Researcher: The target is an SRPBCC domain-containing protein.

Target sequence: MATVQVSRLIPAQAADVWRTLTSREGMKAYMLGADVQTDWRVGGPITMRGEYDGKAFEDRGEVRSFEPQRCLSYTHRSSGAPGGEHLVTFELAPEEGGALVTVTQASADGAEHPSDTEHRAQYEKTWAMMLEGLEKAVVR

Starting minibinder: SEEEAKKIAKKKEKESFETLDKLVEKVKKVKTIEETKALMKEAKAFFKEIIKAVDEHGFESPFFEIYIQMMYIKLKLEDILEELEAQ

Computed backbone of the complex, before any changes:
């Protein structure tokens, strides 16, 4: 199974974490400066624009679920990515000490892709680093 | 040859992941401004290597995942330095 799941307890109120997770400014803070545009309409677009070494790139996806302060998901595909399109899901649960954020990455087409299996550990590390960035963006 | 080029690329990938893992461990251990600045210089040199590898092999290559992690490492080292300088 190539599914990746990483969690982090963020010491903040669920509403504050959710606002940072879903706002254009918040997403820019924890997604390395990327400009993420979406109206969070299920079935609607989510577009991520950023820079790599001064060169612009754009990734496009579709919002698959959006349940305020509880869950959101969207599809994501890097240009030319050999592992295919991913379904990214964020879940938020209030807990003692803050809010538990869980991110899950799975294949969007339900198929197992060898590159996802091969690189599972690296995806876990990247999501863990991103969740640390989310915490910093929330508690600033 | 095409086969030799693939073999060289896979070796470079493995070496790059090993270097990344070592950098991550060093980030956990820095204690001083001097250590942090030295590690930032080391990370910057590696980052340049990774940018070249992404240019050669594309965004679908494992080198792009290393690039993303290095961006987060850069931000973390900057935060560590800021905290140490504020003491």
């Amino acid at each position: 199974m190539a599914t990746v799941q990483v969690s982090r307890l963020i010491p903040a109120q669920a509403a504050d974490v959710w606002r940072t997770l879903t706002s254009r400014e918040g997403m820019k803070a924890y997604m390395l400066g990327a400009d993420v545009q979406t109206d969070w309409r299920v079935g609607g677009p989510i577009t991520m624009r950023g820079e790599y070494d001064g060169k612009a790139f754009e990734d496009r996806g579709e919002v698959r679920s959006f349940e305020p302060q509880r869950c959101l998901s969207y599809t994501h595909r890097s240009s030319g990515a050999p592992g295919g399109e991913h379904l990214v899901t964020f879940e938020l649960a209030p807990e003692e000490g803050g809010a538990l954020v869980t991110v899950t990455q799975a294949s969007a087409d339900g198929a197992e892709h060898p590159s996802d299996t091969e690189h599972r550990a690296q995806y876990e590390k990247t999501w863990a680093m991103m969740l640390e960035g989310l915490e910093k963006a929330v508690v600033r | 040859s095409e086969e030799e080029a693939k073999k060289i690329a896979k070796k470079k990938e493995k070496e790059s992941f090993e270097t990344l893992d070592k950098l991550v461990e060093k980030v956990k251990k820095v204690k001083t401004i001097e250590e942090t600045k030295a590690l930032m210089k080391e990370a910057k040199a590696f980052f340049k290597e990774i940018i070249k590898a992404v240019d050669e092999h594309g965004f679908e290559s494992p080198f792009f995942e290393i690039y993303i992690q290095m961006m987060y490492i850069k931000l973390k080292l900057e935060d560590i330095l800021e905290e140490l300088e504020a003491q």

Modeller: All structures and binding changes here are computed predictions, not measurements.

Researcher: Rank F64->Y with Y72->V against the starting binder: which binds more strongly?

Modeller: The start is predicted to be far stronger. Binder F64 grazes target Y52 and S78, while binder Y72 lies against target L32, M129 and M130 and hydrogen-bonds to the Y30 backbone. Valine lacks that reach, but the mutant cannot be placed reliably, and either mutation could be responsible.

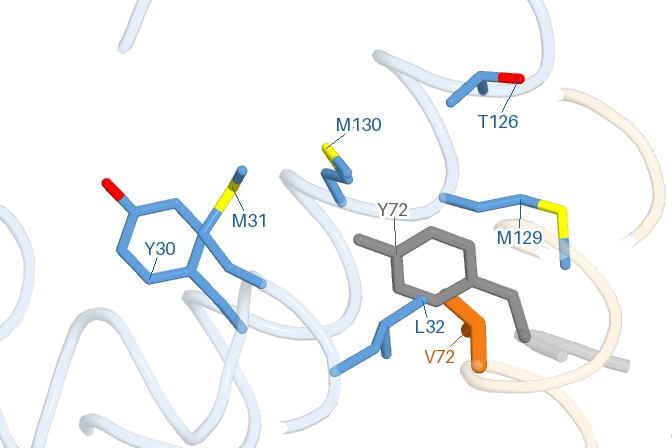
Y72->V near target Y30, L32, M129 and M130, with the old side chain gray, the new one orange and target residues blue. These views use one predicted model apiece and draw its polar contacts as dashes; the description keeps to bonds found in a majority of the models.

Researcher: Is F17->R with D21->A likely to gain or lose affinity?

Modeller: It is predicted to lose a great deal. Binder F17 rests on target Q122, and binder D21 pairs with target K125. Removing that acid and adding a positive charge nearby may repel the lysine, though the mutant's placement is uncertain.

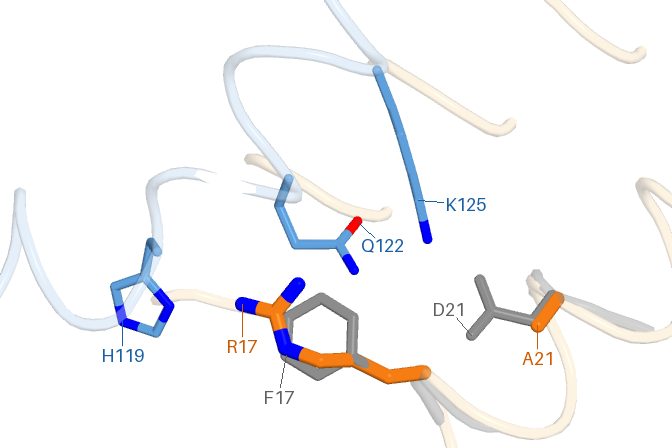
F17->R and D21->A overlaid on the earlier pose, near target Q122 and K125.

Researcher: What is the expected effect of E65->L?

Modeller: It is expected to enhance binding and becomes the running best. Binder position 65 loses a hydrogen bond to target T126, keeps touching Y123 and adds Q122. Leucine probably costs less to bury there than a charged glutamate.

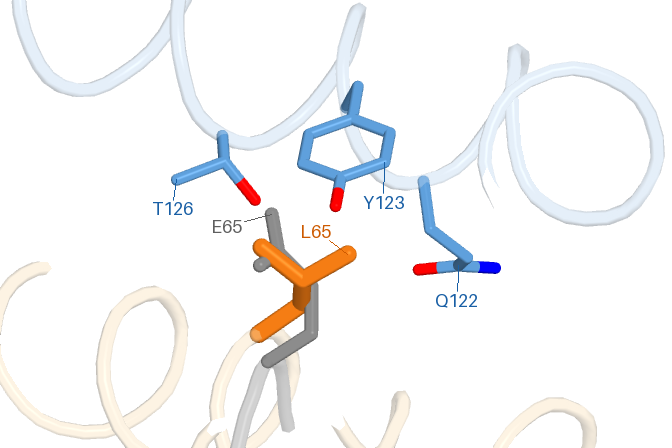
E65->L beside target Q122, Y123 and T126.

Researcher: How does Y67->W rank against the running best?

Modeller: They look equivalent in the predictions, so tyrosine stays. Either ring leans on target Y52. Binder D55 gains a salt bridge to target K55 while binder I68 leaves target L32, so gains and losses may cancel.

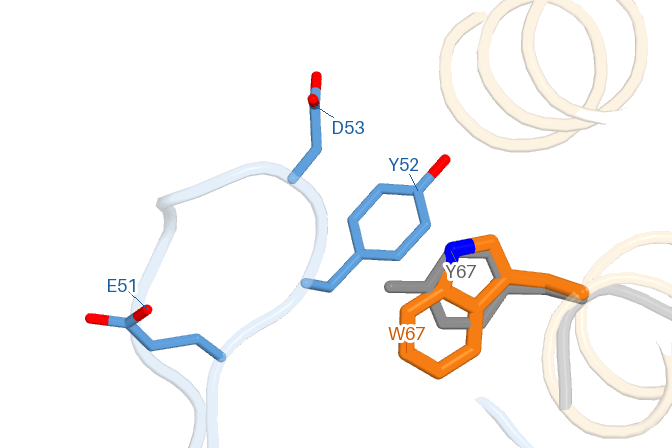
Y67->W beside target E51, Y52 and D53.

Researcher: Would F17->M with L65->P gain or lose affinity?

Modeller: A large loss is predicted. Both positions still touch target Q122, but binder residue 65 loses target Y123. Proline may also disturb the binder's third helix, though its effect is not isolated.

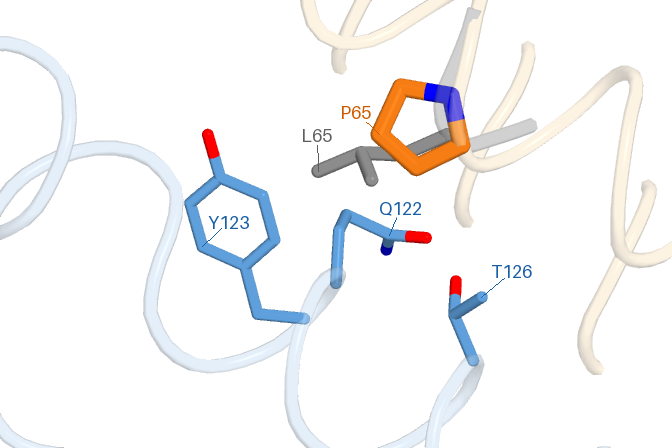
L65->P near target Q122, Y123 and T126.

Researcher: What should M40->Q with L65->M do to binding?

Modeller: No real effect is expected, and neither is kept. Binder position 40 makes no lasting target contact either way. At 65, methionine preserves leucine's contacts with target Q122 and Y123 and adds H119, apparently serving as a comparable nonpolar filler.

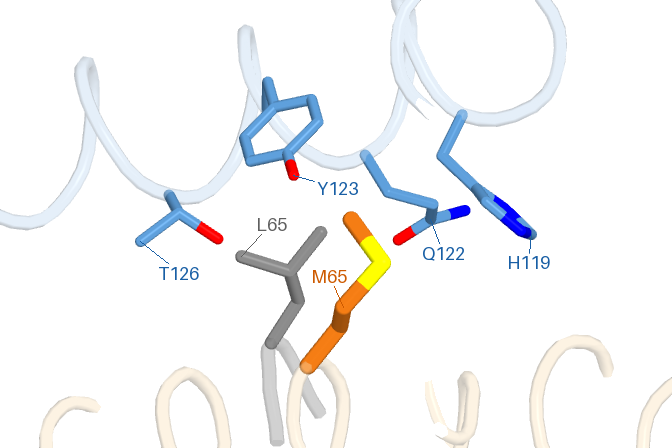
L65->M beside target H119, Q122 and Y123.

Researcher: Which binds more strongly, L65->M with Y72->M or the running best?

Modeller: The running best, by a wide predicted margin. Since L65->M was just tolerated, Y72->M is the likely cause. Binder M72 still meets target L32, M129 and M130 but loses the hydrogen bond to the Y30 backbone, suggesting that nonpolar contact alone is insufficient.

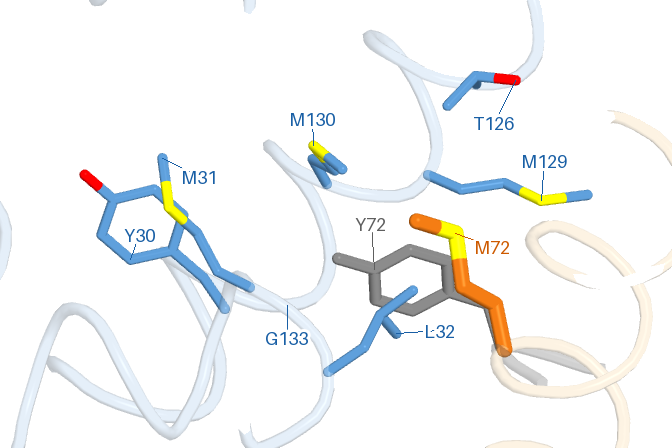
Y72->M among target Y30, L32, M129 and M130.

Researcher: Is affinity likely to rise or fall with L65->W and D79->Q?

Modeller: It is predicted to fall sharply, with no dependable bound arrangement. Tryptophan may crowd the space by target Q122 and Y123, and glutamine cannot keep binder D79's salt bridge to target K136. Either could matter.

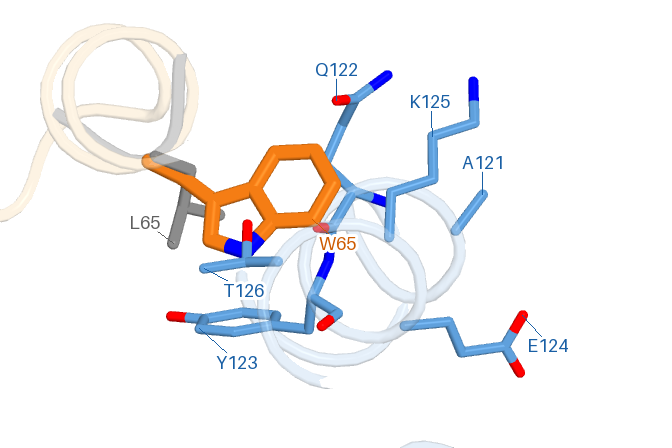
L65->W overlaid on the earlier pose, near target Q122, Y123 and T126.

Researcher: What do you expect from F17->L with I51->L?

Modeller: Stronger binding is expected, and both are carried forward. Binder L17 still touches target Q122. Binder position 51 trades a backbone hydrogen bond to target Y52 and contact with D53 for packing against Y52 and K55. The binder shifts, bringing its F47 onto target Y52. That reseating may explain the gain, which cannot be assigned to either mutation alone.

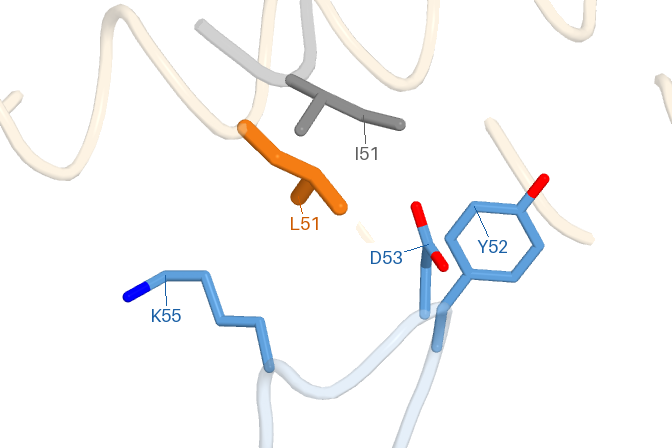
I51->L beside target Y52, D53 and K55.

Researcher: Rank Y67->Q with M71->F against the running best.

Modeller: The mutant is modelled as far weaker. Binder Y67 now spans target A34, G50, E51, Y52 and F57 and hydrogen-bonds to the L32 and A34 backbones; glutamine keeps only F57. Binder F71 retains target L32 and adds Y52, seemingly too little to replace the lost ring.

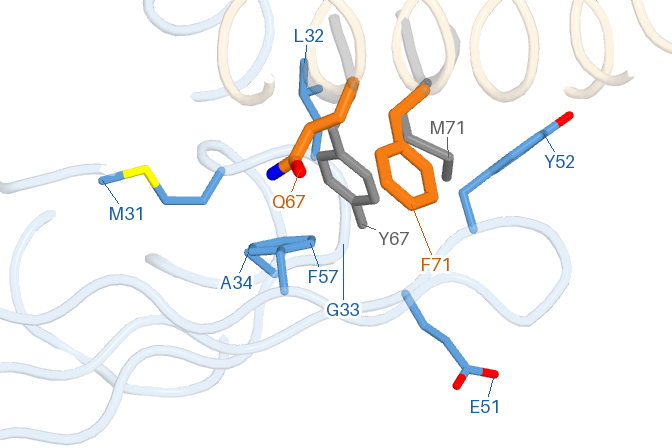
Y67->Q and M71->F near target L32, A34, Y52 and F57.

Researcher: Does E60->I with K74->Y gain or lose affinity?

Modeller: It is predicted to lose affinity. Binder E60 sits near the like-charged target E118, whereas isoleucine makes no persistent contact. Binder K74 lies against target Y52, which its replacement only brushes. Lost packing may outweigh any relief from repulsion.

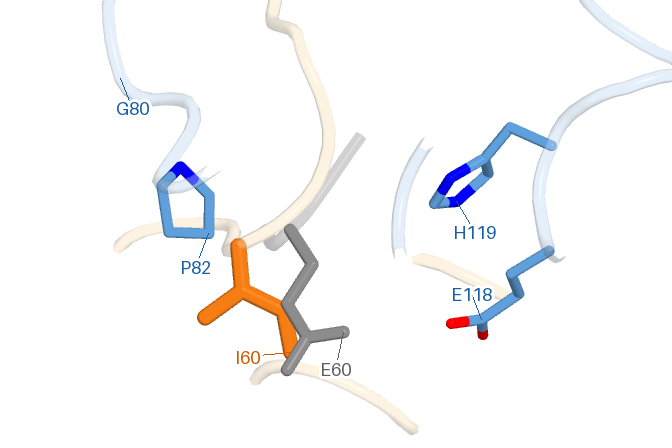
E60->I near target P82, E118 and H119.

Researcher: What is the expected effect of L65->Y with Y67->W?

Modeller: They are expected to enhance binding, and both join the running best. Binder Y65 keeps contact with target Y123 and T126 and adds hydrogen bonds to H86 and Q105, which leucine's side chain cannot make. Binder W67 covers target L32, G33, A34, G50, E51 and F57, bonding to the E51 backbone. Y67->W was neutral before the pose shifted, which hints at Y65 without isolating it.

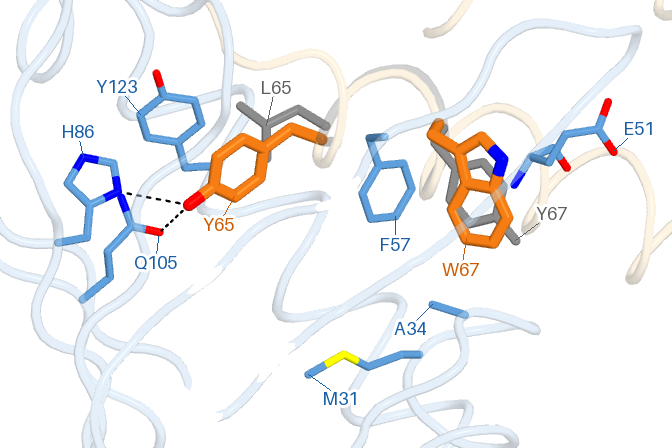
L65->Y and Y67->W among target A34, E51, F57, H86, Q105 and Y123.

Researcher: Which is stronger, E60->G or the running best?

Modeller: The running best is predicted to bind far more strongly. Glycine only skims target G80, A81 and P82. The binder shifts, separating its F47 from target Y52 and its K48 from target D53. A more flexible loop may be responsible.

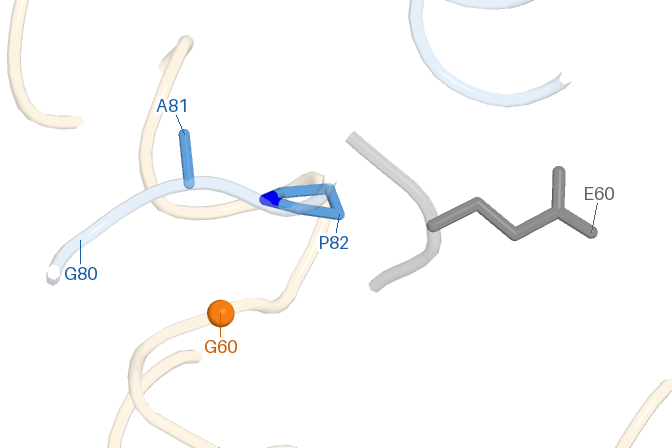
E60->G near target G80, A81 and P82, with the old binder overlaid on the new pose.

Researcher: Is E60->D likely to gain or lose affinity?

Modeller: A large loss is predicted. Aspartate settles against target P82, and the pose shifts, again parting binder F47 from target Y52. The charge is unchanged, so side-chain length or loop geometry probably matters.

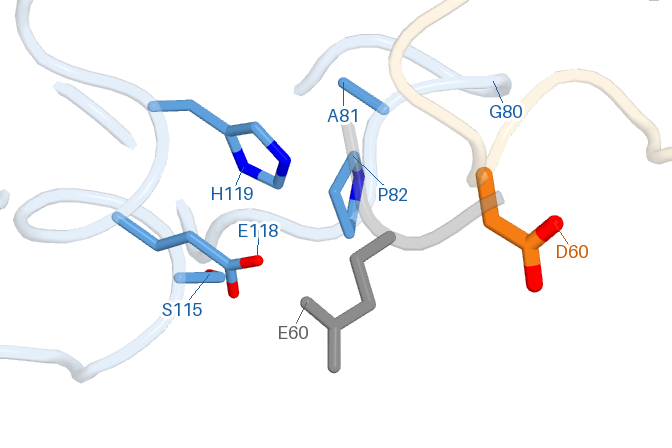
E60->D near target P82, S115 and E118.

Researcher: How should W67->L affect binding?

Modeller: It is expected to diminish it. Leucine touches target Y52 and F57 but gives up the L32 to A34 loop and the bond to the E51 backbone. This surface seems to suit a broad ring with a hydrogen-bond donor.

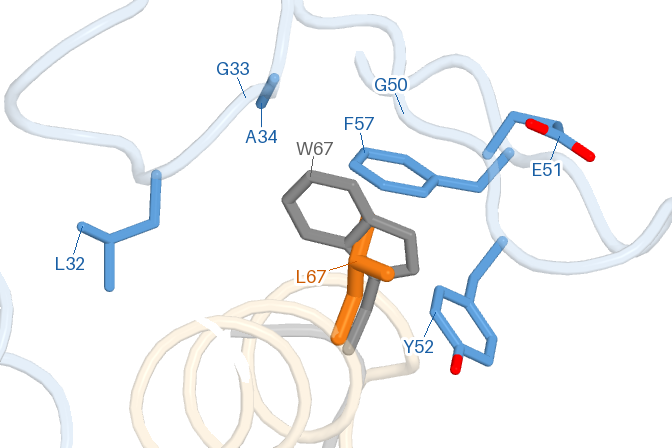
W67->L near target L32, A34, E51, Y52 and F57.

Researcher: How does L17->Y with F63->L compare with the running best?

Modeller: The mutant is computed to be weaker. Binder Y17 keeps target Q122 and adds H119, but binder position 63 leaves target K55, A56 and F57 and scarcely reaches S78. Losing that strand contact is a plausible cause, though not an isolated one.

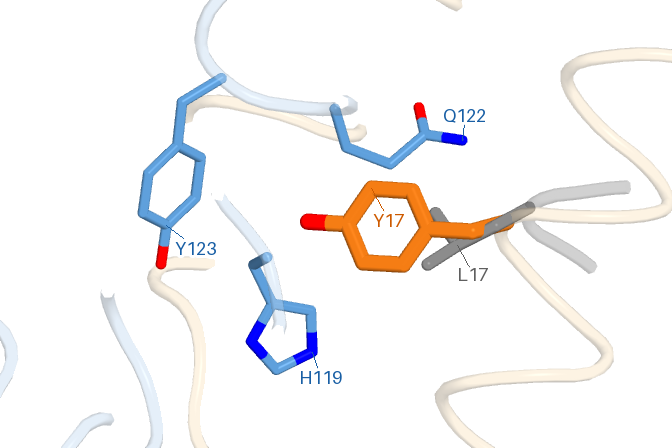
L17->Y beside target H119, Q122 and Y123.

Researcher: Would E60->F gain or lose affinity?

Modeller: Likely neither; predicted affinity holds, and glutamate stays. Binder F60 avoids the like-charge pairing with target E118 and makes a backbone hydrogen bond to S115. The position evidently needs no charge, though the contacts do not fully explain its preferences.

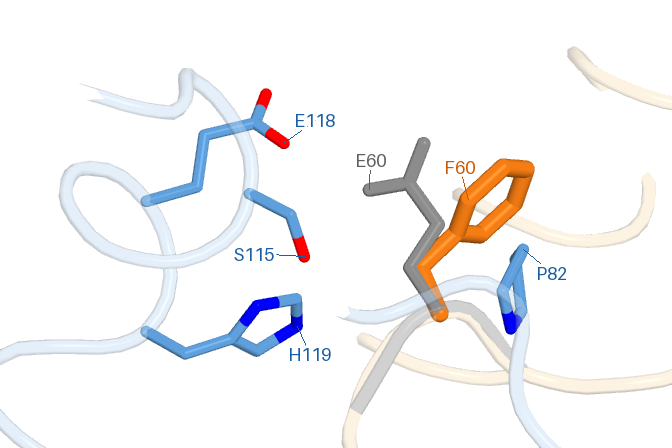
E60->F near target P82, S115 and E118.

Researcher: What is the expected effect of Y65->E with Q69->P?

Modeller: Weaker binding is expected, so neither is kept. Binder E65 hydrogen-bonds to target H119 instead of H86 and Q105. Binder position 69 still touches target M129, but proline may strain the helix. Both could contribute.

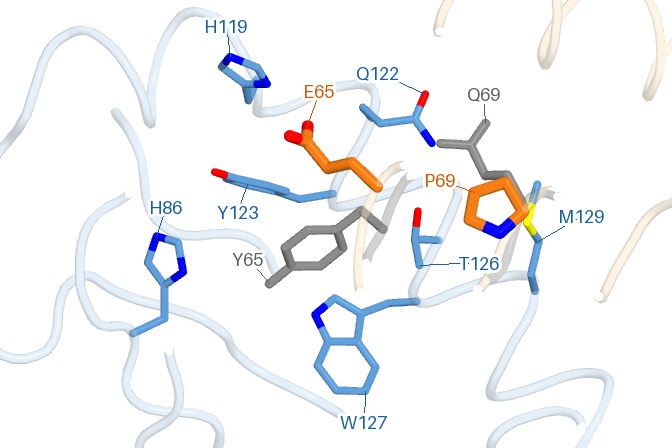
Y65->E and Q69->P near target H86, H119, Y123 and M129.

Researcher: Which design is best overall?

Modeller: The one carrying F17->L, I51->L, E65->Y and Y67->W. It is predicted to bind far more strongly than the start, with a confidently modelled interface.

Final sequence: SEEEAKKIAKKKEKESLETLDKLVEKVKKVKTIEETKALMKEAKAFFKEILKAVDEHGFESPFFYIWIQMMYIKLKLEDILEELEAQ

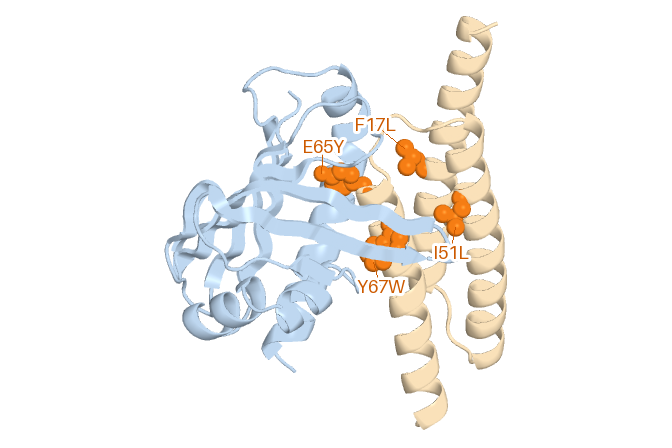
The final complex, with the target pale blue, the binder pale orange and side chains changed from the start as orange spheres.

Researcher: What does this target want from a binder?

Modeller: The predictions favor an aromatic-rich third helix whose rings combine packing with hydrogen bonds. Binder Y65 reaches target H86 and Q105. Tryptophan or tyrosine at binder 67 covers target A34, E51 and F57. Binder Y72 lies on target L32 and M129, bonding to E132 in the final model. Alongside them, binder F63 meets the target strand at K55 to F57, and binder F64 and I68 meet target M31 and M130.

Around that core, they favor leucines at binder 17 and 51, introduced together. The best model also has salt bridges from binder K10, D21, K48, D55, K76 and D79 to target E118, K125, D53, K55, E132 and K136, respectively, though none is tested alone.

They disfavor glycine or aspartate at binder 60 and leucine at 67. Paired mutations also argue, less firmly, against prolines in the third helix, tryptophan at 65 and removing the rings at 63 or 72.